The target is an S4 domain-containing protein from Neomegalonema.

Target sequence: MKRDGRGGAKSAPPEALAESSEESGGARRLDKWLFAARWFRTRAAAAEAVASGAVRRNGIRCVKPGQTLNPGDVLTIRRARDVALIRVLAFADRRGGAEQAQGLYQEIGSDHAEPDLASKDARA

Starting antibody Fv (heavy chain H: and light chain L:, each numbered sequentially): VH: QVQLQQSRAELARPGASVKMSCKASGYTLSDNEDQWVKQRPGQALEWIGYILSADGASKNNQKFKDKATLTADKSSSTAYMQLSSLTSDDSAVYYCARLEFFPVYWGQGTTLTVSS VL: DIVLTQSPAILSVTPGDSVSLSCRASQSVFKALHWYQQRSHESPRLLITYASTRASGIPSRFSGNGSGTDFTLNINSVETEDFGMYFCQQDFDDPDTFGGGTKLEIK

Here is the predicted structure of the unmutated complex.
């Protein structure tokens, strides 16, 4: 058996990929993700927050609502009543319930070791 | 790893303009945020604003809206700040700081003296 | 603008002492509070981010706590290299602001 994760062809991938299409790139947009993960009540509010500089991606302000996210990206999200530091875990095509939304990210707490931040040591 | 070299001390007359630079060397990433900070002797640091390398977007502290203009040259990995209509209140040390993903790198500072 | 008030203004200690520095915000900044060290004639250096997370390379003798309006930087067993100025900074709301600083000096 030939194991290639994915492959589009696939034959299979397994990754048949019937749907591993690049169209899901829209689901990886920062504004869509923020909405799907329930950080903002509407997608428009998420986009506005991004454009105003309220969101940082990997420590750097990101003002493009369509910025593509990757798993492992760390976001800082400023809202009127809190500031959250989270790691992106997954994406959803649609905004689901609260439990599904909580599965899209991991909150980074005080016990958190300088973790698997991809770029590593980001704060000097 | 990344080192920031700021331009040398400046002496200027009231009403003039100066342009300072902040050049990054060493291994640098394409996505970064450059910030500028003012420090007068014995006083707190004041945030001037930022500029993003990814798309050139910038924002100034309202206090510096008409005072400071932030630009960047991505090909030379250099950020610039122009200060205009100088007064003695502009005499200070100015720092640049570069945020790449999570590290924050600081330049050594550029001293501006505005003699009246 | 959010005002950050640091106290005490000057803290004189002997190496080996443990100290706490205070920063109070004029309104809640939640956890968006960061601590910097600035030694004489040097640029600032980030010590603690988001109230309690040590920056990379910062010795464990530095720790931070607090949220909302009241924050503390702790330095356990001060070393000779620790003398200098300490500033807090908030980036919860624009513009970013800095506290007036606490000078840590040798007794």
């Amino acid at each position: 058996m030939k194991r290639d994760g994915r492959g589009g062809a696939k034959s299979a991938p397994p990754e048949a990929l019937a749907e591993s299409s690049e169209e899901s790139g829209g689901a990886r947009r920062l504004d869509k993700w923020l909405f799907a993960a329930r950080w903002f009540r509407t997608r428009a509010a998420a986009a506005e927050a991004v454009a105003s500089g309220a969101v940082r991606r990997n420590g750097i302000r990101c003002v493009k609502p369509g910025q593509t996210l990757n798993p492992g990206d760390v976001l800082t999200i400023r809202r009127a009543r809190d500031v959250a530091l989270i790691r992106v875990l997954a994406f959803a095509d649609r905004r689901g319930g609260a439990e599904q939304a909580q599965g899209l990210y991991q909150e980074i707490g005080s016990d958190h070791a300088e973790p698997d931040l991809a770029s590593k040591d980001a704060r000097a | 790893q990344v080192q920031l070299q700021q331009s040398r001390a400046e002496l200027a007359r009231p009403g003039a303009s100066v342009k300072m630079s902040c050049k990054a060397s060493g291994y640098t990433l394409s996505d970064n945020e450059d910030q500028w900070v003012k420090q007068r002797p014995g006083q707190a640091l004041e945030w001037i604003g930022y500029i993003l390398s990814a798309d050139g977007a910038s924002k100034n502290n309202q206090k510096f809206k008409d005072k400071a203009t932030l630009t960047a040259d991505k090909s030379s990995s250099t950020a610039y700040m122009q200060l205009s209509s100088l007064t003695s209140d502009d005499s200070a040390v100015y720092y640049c700081a570069r945020l790449e993903f999570f590290p924050v790198y600081w330049g050594q500072g550029t001293t501006l003296t505005v003699s009246s | 603008d959010i005002v950050l008030t640091q106290s005490p203004a000057i803290l004189s200690v002997t190496p080996g002492d443990s100290v706490s520095l205070s920063c109070r915000a004029s309104q809640s900044v939640f956890k968006a509070l960061h601590w910097y060290q600035q030694r004489s004639h040097e640029s600032p250096r980030l010590l603690i981010t988001y109230a309690s997370t040590r920056a990379s390379g910062i010795p464990s003798r530095f720790s931070g706590n607090g949220s909302g309006t009241d924050f503390t930087l702790n330095i356990n067993s001060v070393e000779t290299e620790d003398f200098g100025m300490y500033f807090c900074q908030q980036d919860f709301d624009d513009p970013d602001t800095f506290g007036g600083g606490t000078k840590l000096e040798i007794k």

Every structure and binding effect here is computed, not measured.

## Step 1: L:Asp91Glu

Problem: In CDR-L3, L:Asp91 forms a salt bridge with target Arg56. Does L:Asp91Glu retain less predicted affinity than the starting design, our reference?

Solution: No, it retains about the same, so the reference stands. Glutamate keeps the bridge and adds a backbone hydrogen bond to target Arg78, suggesting that either acid fits.

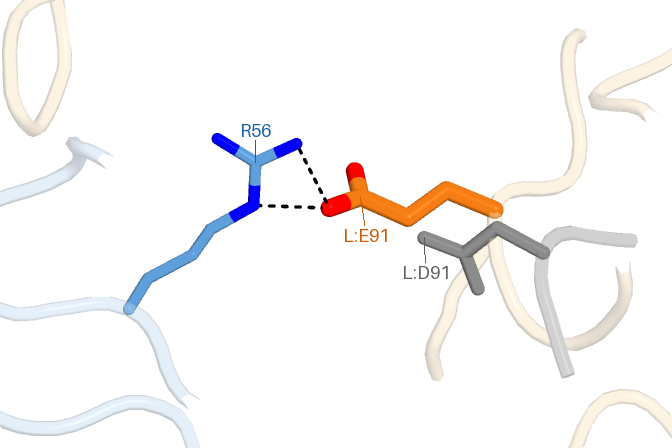
L:Asp91Glu beside target Arg56, with the old side chain gray, the new one orange and target residues blue. Each close-up shows one of several predicted models, with close polar atoms joined by dashes; the text goes by what most predictions agree on, which may be fewer bonds.

## Step 2: H:Phe102Asn and L:Asp91Asn

Problem: H:Phe102, in CDR-H3, rests against target Asn58, Gly59, Val74 and Leu117, while L:Asp91 pairs with Arg56. If you tried H:Phe102Asn with L:Asp91Asn, what would you anticipate?

Solution: A predicted improvement, giving a new reference. Both asparagines make little contact, but the binder shifts: H:Phe101 reaches target Leu85, and H:Glu33 pairs with Arg56. That resettling may explain the gain, which neither swap can claim alone.

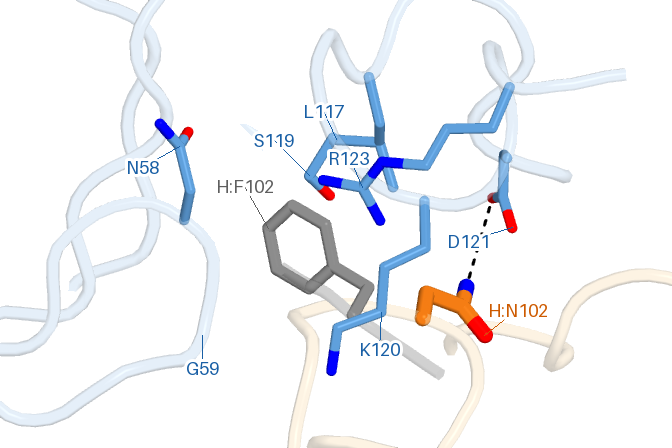
H:Phe102Asn near target Asn58, Gly59 and Leu117.

## Step 3: L:Phe92Ile

Problem: L:Phe92 lies against target Arg78 and Val83, and its backbone hydrogen-bonds to Arg78. True or false: with L:Phe92Ile, predicted binding falls below the reference.

Solution: True. Isoleucine keeps only Val83, probably because it lacks a flat ring to lay along the arginine.

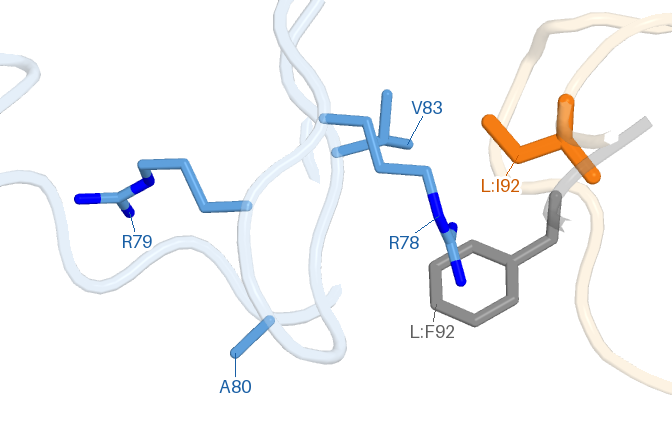
L:Phe92Ile near target Arg78 and Val83.

## Step 4: H:Asn32Asp and L:Ala32Gly

Problem: In the CDR1 loops, H:Asn32 grazes target Ile60 and L:Ala32 grazes Val83. Does combining H:Asn32Asp and L:Ala32Gly leave less predicted affinity?

Solution: Yes, far less. No reliable binding pose emerges, so contacts cannot explain the drop or assign it to either swap.

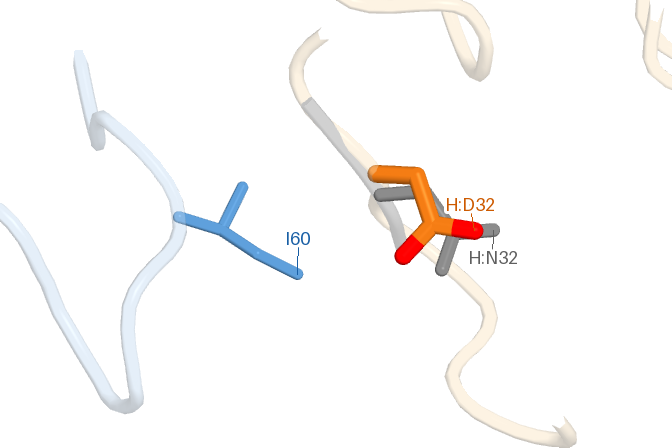
H:Asn32Asp with target Ile60.

## Step 5: H:Leu99Tyr and H:Phe101Met

Problem: H:Leu99 brushes target Arg56, Gly59 and Ile60. H:Phe101 shares a backbone hydrogen bond with Asn58 and contacts it, Gly59, Val74, Leu85 and Leu117. What would you expect from H:Leu99Tyr with H:Phe101Met?

Solution: A predicted decline. Tyrosine makes little contact, and methionine holds only Asn58. Lost hydrophobic packing is a plausible cause, though the swaps are not separated.

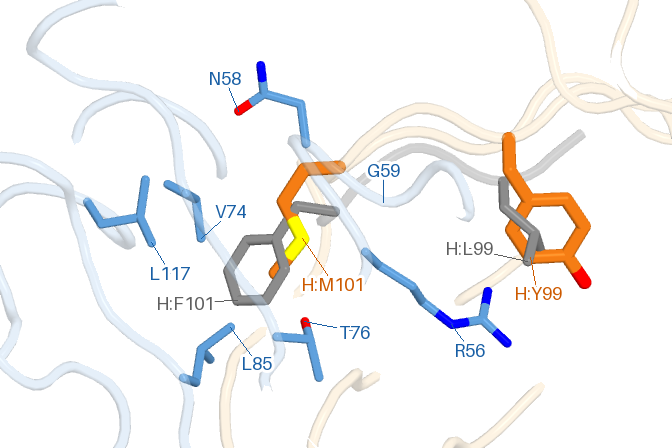
H:Phe101Met and H:Leu99Tyr near target Asn58, Gly59, Val74 and Leu85.

## Step 6: H:Phe101His and H:Asn102Phe

Problem: H:Phe101 covers the patch around target Asn58 and Val74, while H:Asn102 just reaches Leu117. True or false: H:Phe101His with H:Asn102Phe is predicted to bind less well.

Solution: False; it is modelled to bind about as well, and the reference stays. Histidine contacts Asn58 and Ile60, while H:Phe102 takes over Gly59, Val74 and Leu117. Apparently either position can supply the ring for this patch.

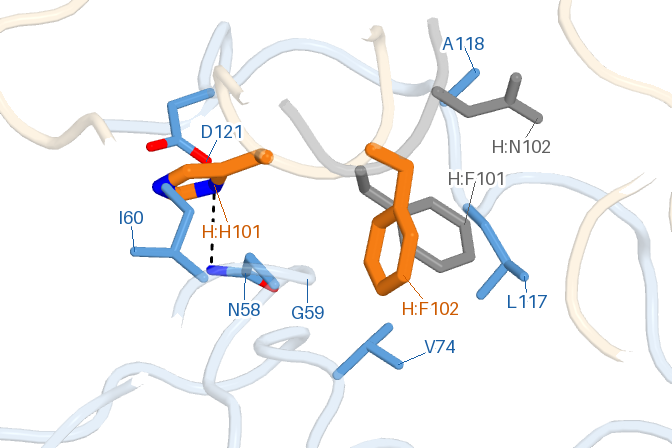
H:Phe101His and H:Asn102Phe near target Asn58, Ile60 and Val74, with the old binder laid onto the new pose.

## Step 7: L:Asp96Glu

Problem: L:Asp96, in CDR-L3, now only skims target Arg61. Does L:Asp96Glu retain less predicted affinity than the reference?

Solution: No, it holds more and becomes the reference. Glutamate forms salt bridges with both Arg56 and Arg61, its extra methylene probably supplying the reach.

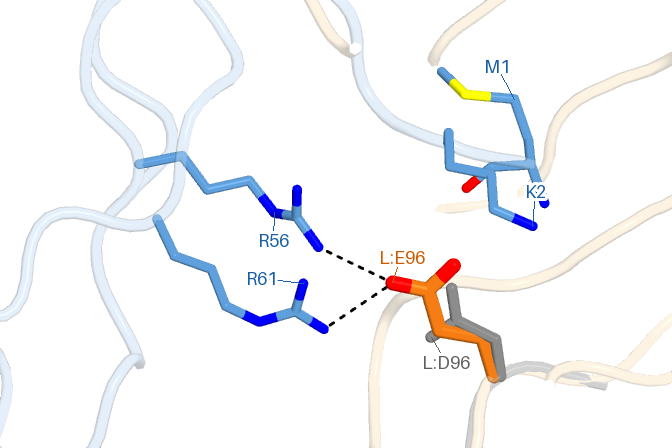
L:Asp96Glu near target Arg56 and Arg61, with the old binder laid onto the new pose.

## Step 8: H:Leu99Ile

Problem: H:Leu99 lightly touches target Arg56, Gly59 and Ile60. If you tried H:Leu99Ile, what would you anticipate?

Solution: Essentially no predicted change, so leucine stays. Isoleucine settles against Gly59, but the two isomers seem interchangeable here.

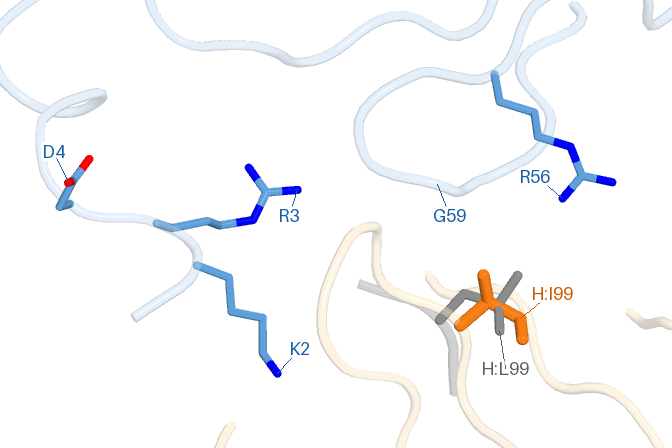
H:Leu99Ile near target Arg56 and Gly59.

## Step 9: L:Asn91Glu

Problem: L:Asn91 makes only faint contact with target Arg56. True or false: L:Asn91Glu weakens predicted binding.

Solution: True, even though glutamate forms a salt bridge with Arg56. Unlike in step 1, L:Glu96 already pairs with that arginine, so another acid may crowd in too much negative charge.

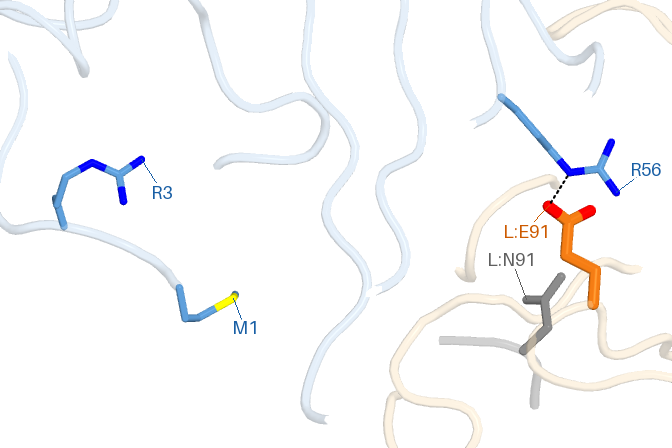
L:Asn91Glu beside target Arg56.

## Step 10: H:Asn32Asp, H:Glu33Arg and L:Val29Ile

Problem: H:Glu33 pairs with target Arg56 and Arg61, hydrogen-bonds to the Arg61 backbone and touches Ile60. H:Asn32 grazes Ile60, and L:Val29 grazes Val83. Do H:Asn32Asp, H:Glu33Arg and L:Val29Ile together leave less predicted affinity?

Solution: Yes. The binder adopts a different pose, with H:Arg33 touching Ile60 and bonding to the Asn58 backbone, while the other two make no lasting contact. Charge reversal beside two arginines is a likely contributor, though it is not isolated.

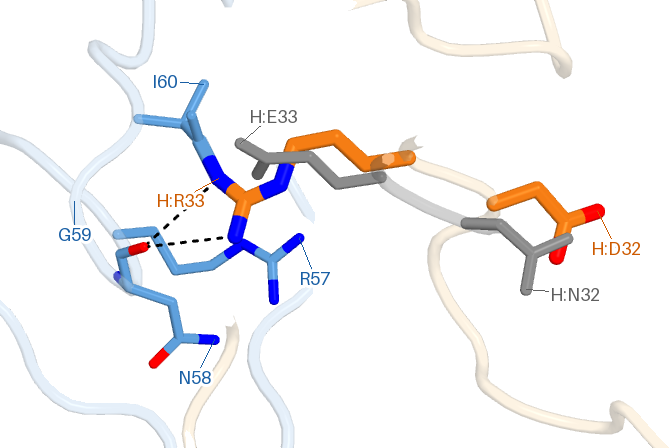
H:Glu33Arg and H:Asn32Asp near target Asn58 and Ile60, with the old binder laid onto the new pose.

## Step 11: L:Phe92Tyr

Problem: L:Phe92 still lies against target Arg78 and Val83, with a backbone hydrogen bond to Arg78. What would you expect from L:Phe92Tyr?

Solution: A predicted improvement, and a new reference. The ring keeps both partners, though this model lacks the backbone bond. No new contact explains the gain; the hydroxyl may suit the polar surroundings.

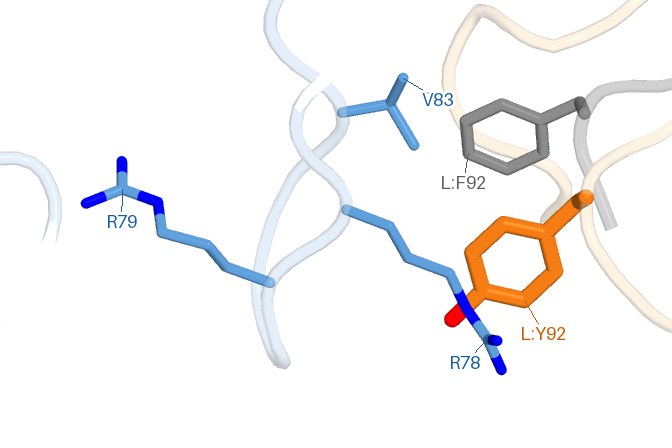
L:Phe92Tyr near target Arg78, Arg79 and Val83.

## Step 12: H:Phe101Lys

Problem: H:Phe101 contacts target Asn58, Val74 and Leu85, and bonds to Asn58 backbone to backbone. True or false: with H:Phe101Lys, predicted binding falls below the reference.

Solution: True. Lysine only touches Asn58, without the hydrogen bond. A charged, flexible chain probably covers the hydrophobic patch poorly.

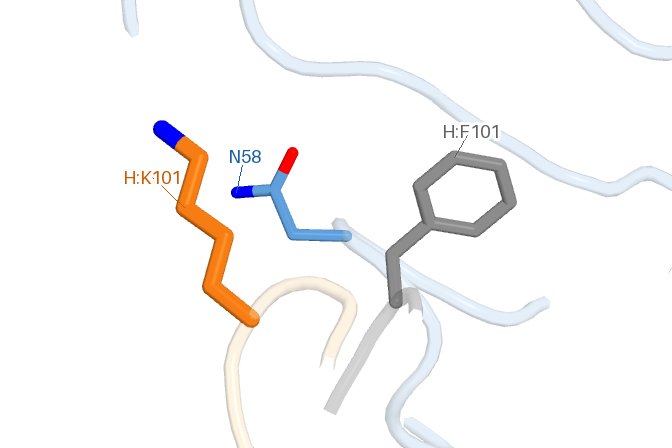
H:Phe101Lys beside target Asn58, with the old binder laid onto the new pose.

## Step 13: H:Asn32Tyr, H:Leu99Pro and H:Pro103Lys

Problem: H:Asn32 grazes target Ile60, H:Leu99 brushes Arg56, Gly59 and Ile60, and H:Pro103 has no consistent partner. Do H:Asn32Tyr, H:Leu99Pro and H:Pro103Lys together leave less predicted affinity?

Solution: No, the variant holds more and becomes the reference. The new residues make little or no contact, but in CDR-H2, H:Leu52 now meets target Arg61 and Val63, and H:Asp55 meets Lys64. The benefit may be indirect, through loop shape, and no single swap can be credited.

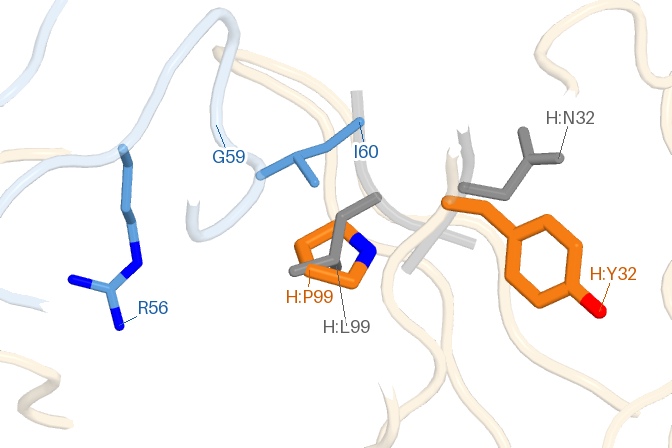
H:Leu99Pro and H:Asn32Tyr near target Arg56, Gly59 and Ile60.

## Step 14: H:Glu33Phe

Problem: H:Glu33, in CDR-H1, lies against target Arg61, pairing with its charge and hydrogen-bonding to its backbone. If you tried H:Glu33Phe, what would you anticipate?

Solution: A predicted decline. The ring contacts Arg56, Ile60 and Arg61, but packing apparently cannot replace the acid's polar bonds.

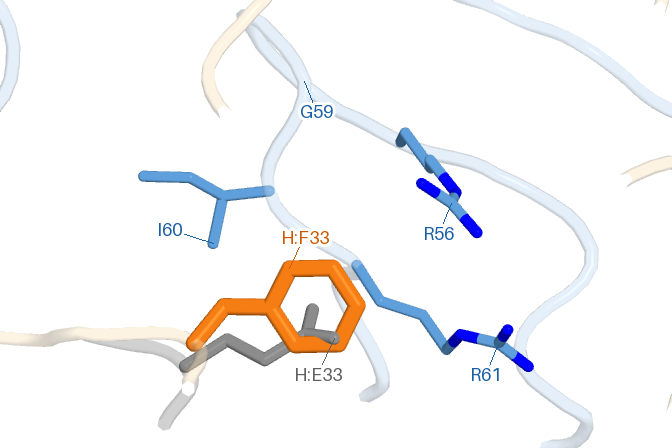
H:Glu33Phe near target Arg56, Ile60 and Arg61.

## Step 15: L:Tyr92Gln

Problem: In the current reference, L:Tyr92 rests on target Arg78 and Val83 and hydrogen-bonds to both Arg78 and the Arg79 backbone. True or false: L:Tyr92Gln weakens predicted binding.

Solution: True. Glutamine keeps Arg78 but loses Val83 and Arg79. Together with step 3, this suggests that spanning the site takes an aromatic ring.

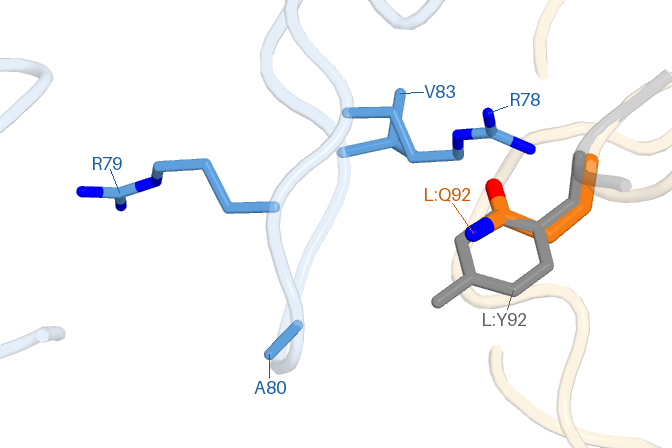
L:Tyr92Gln near target Arg78, Arg79 and Val83.

## Step 16: H:Tyr50Phe

Problem: H:Tyr50, in CDR-H2, leans on target Arg61. Does H:Tyr50Phe retain less predicted affinity than the reference?

Solution: No, it retains about the same, so tyrosine stays. Phenylalanine makes the same contact, implying that the hydroxyl adds little.

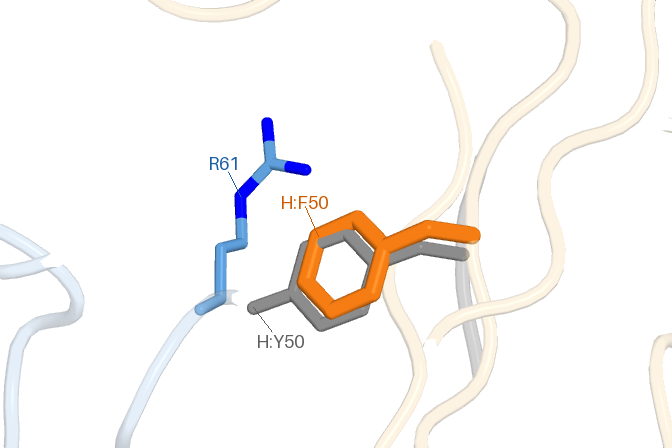
H:Tyr50Phe beside target Arg61.

## Step 17: L:Ser52His

Problem: L:Ser52, in CDR-L2, has no regular contact with the target. What would you expect from L:Ser52His?

Solution: Essentially no predicted change, and the reference stands. Histidine only skims target Gly109, probably too peripheral to matter.

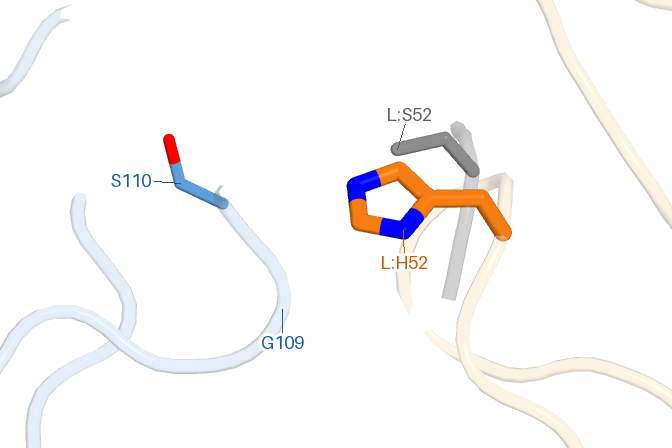
L:Ser52His near target Gly109 and Ser110.

## What the target wants

The best design is the reference from step 13, predicted to bind far better than the start, with a confidently modelled interface. It carries H:Asn32Tyr, H:Leu99Pro, H:Phe102Asn, H:Pro103Lys, L:Asp91Asn, L:Phe92Tyr and L:Asp96Glu.

Final sequence: VH: QVQLQQSRAELARPGASVKMSCKASGYTLSDYEDQWVKQRPGQALEWIGYILSADGASKNNQKFKDKATLTADKSSSTAYMQLSSLTSDDSAVYYCARPEFNKVYWGQGTTLTVSS VL: DIVLTQSPAILSVTPGDSVSLSCRASQSVFKALHWYQQRSHESPRLLITYASTRASGIPSRFSGNGSGTDFTLNINSVETEDFGMYFCQQNYDDPETFGGGTKLEIK

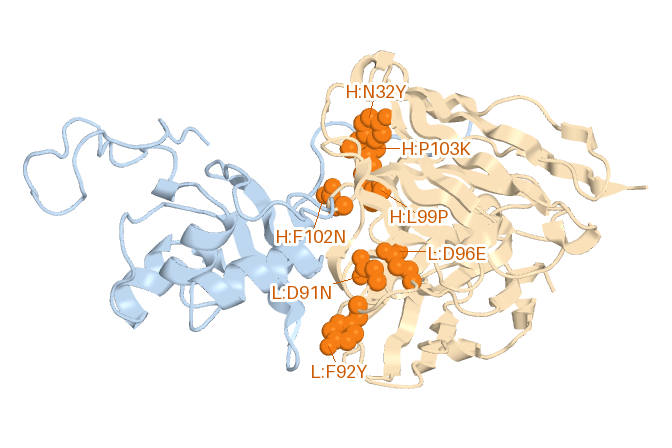
The whole final complex, with the target pale blue, the binder pale orange and side chains that differ from the start as orange spheres.

The predictions favor well-placed acids facing target Arg56 and Arg61: H:Glu33 pairs with Arg61, supported by L:Asp94, and L:Glu96 reaches both. With those present, neutral asparagine is preferred to glutamate at L:91.

They also favor aromatic rings on the neighboring surface: H:Phe101 over target Asn58, Val74 and Leu85, and tyrosine at L:92 across Arg78 and Val83. Either tyrosine or phenylalanine serves at H:50.

The models argue against removing the acid at H:33, putting isoleucine or glutamine at L:92, or giving up the ring at H:101 without supplying one at H:102. Aspartate at H:32 also deserves caution, although both declines involving it came with other swaps.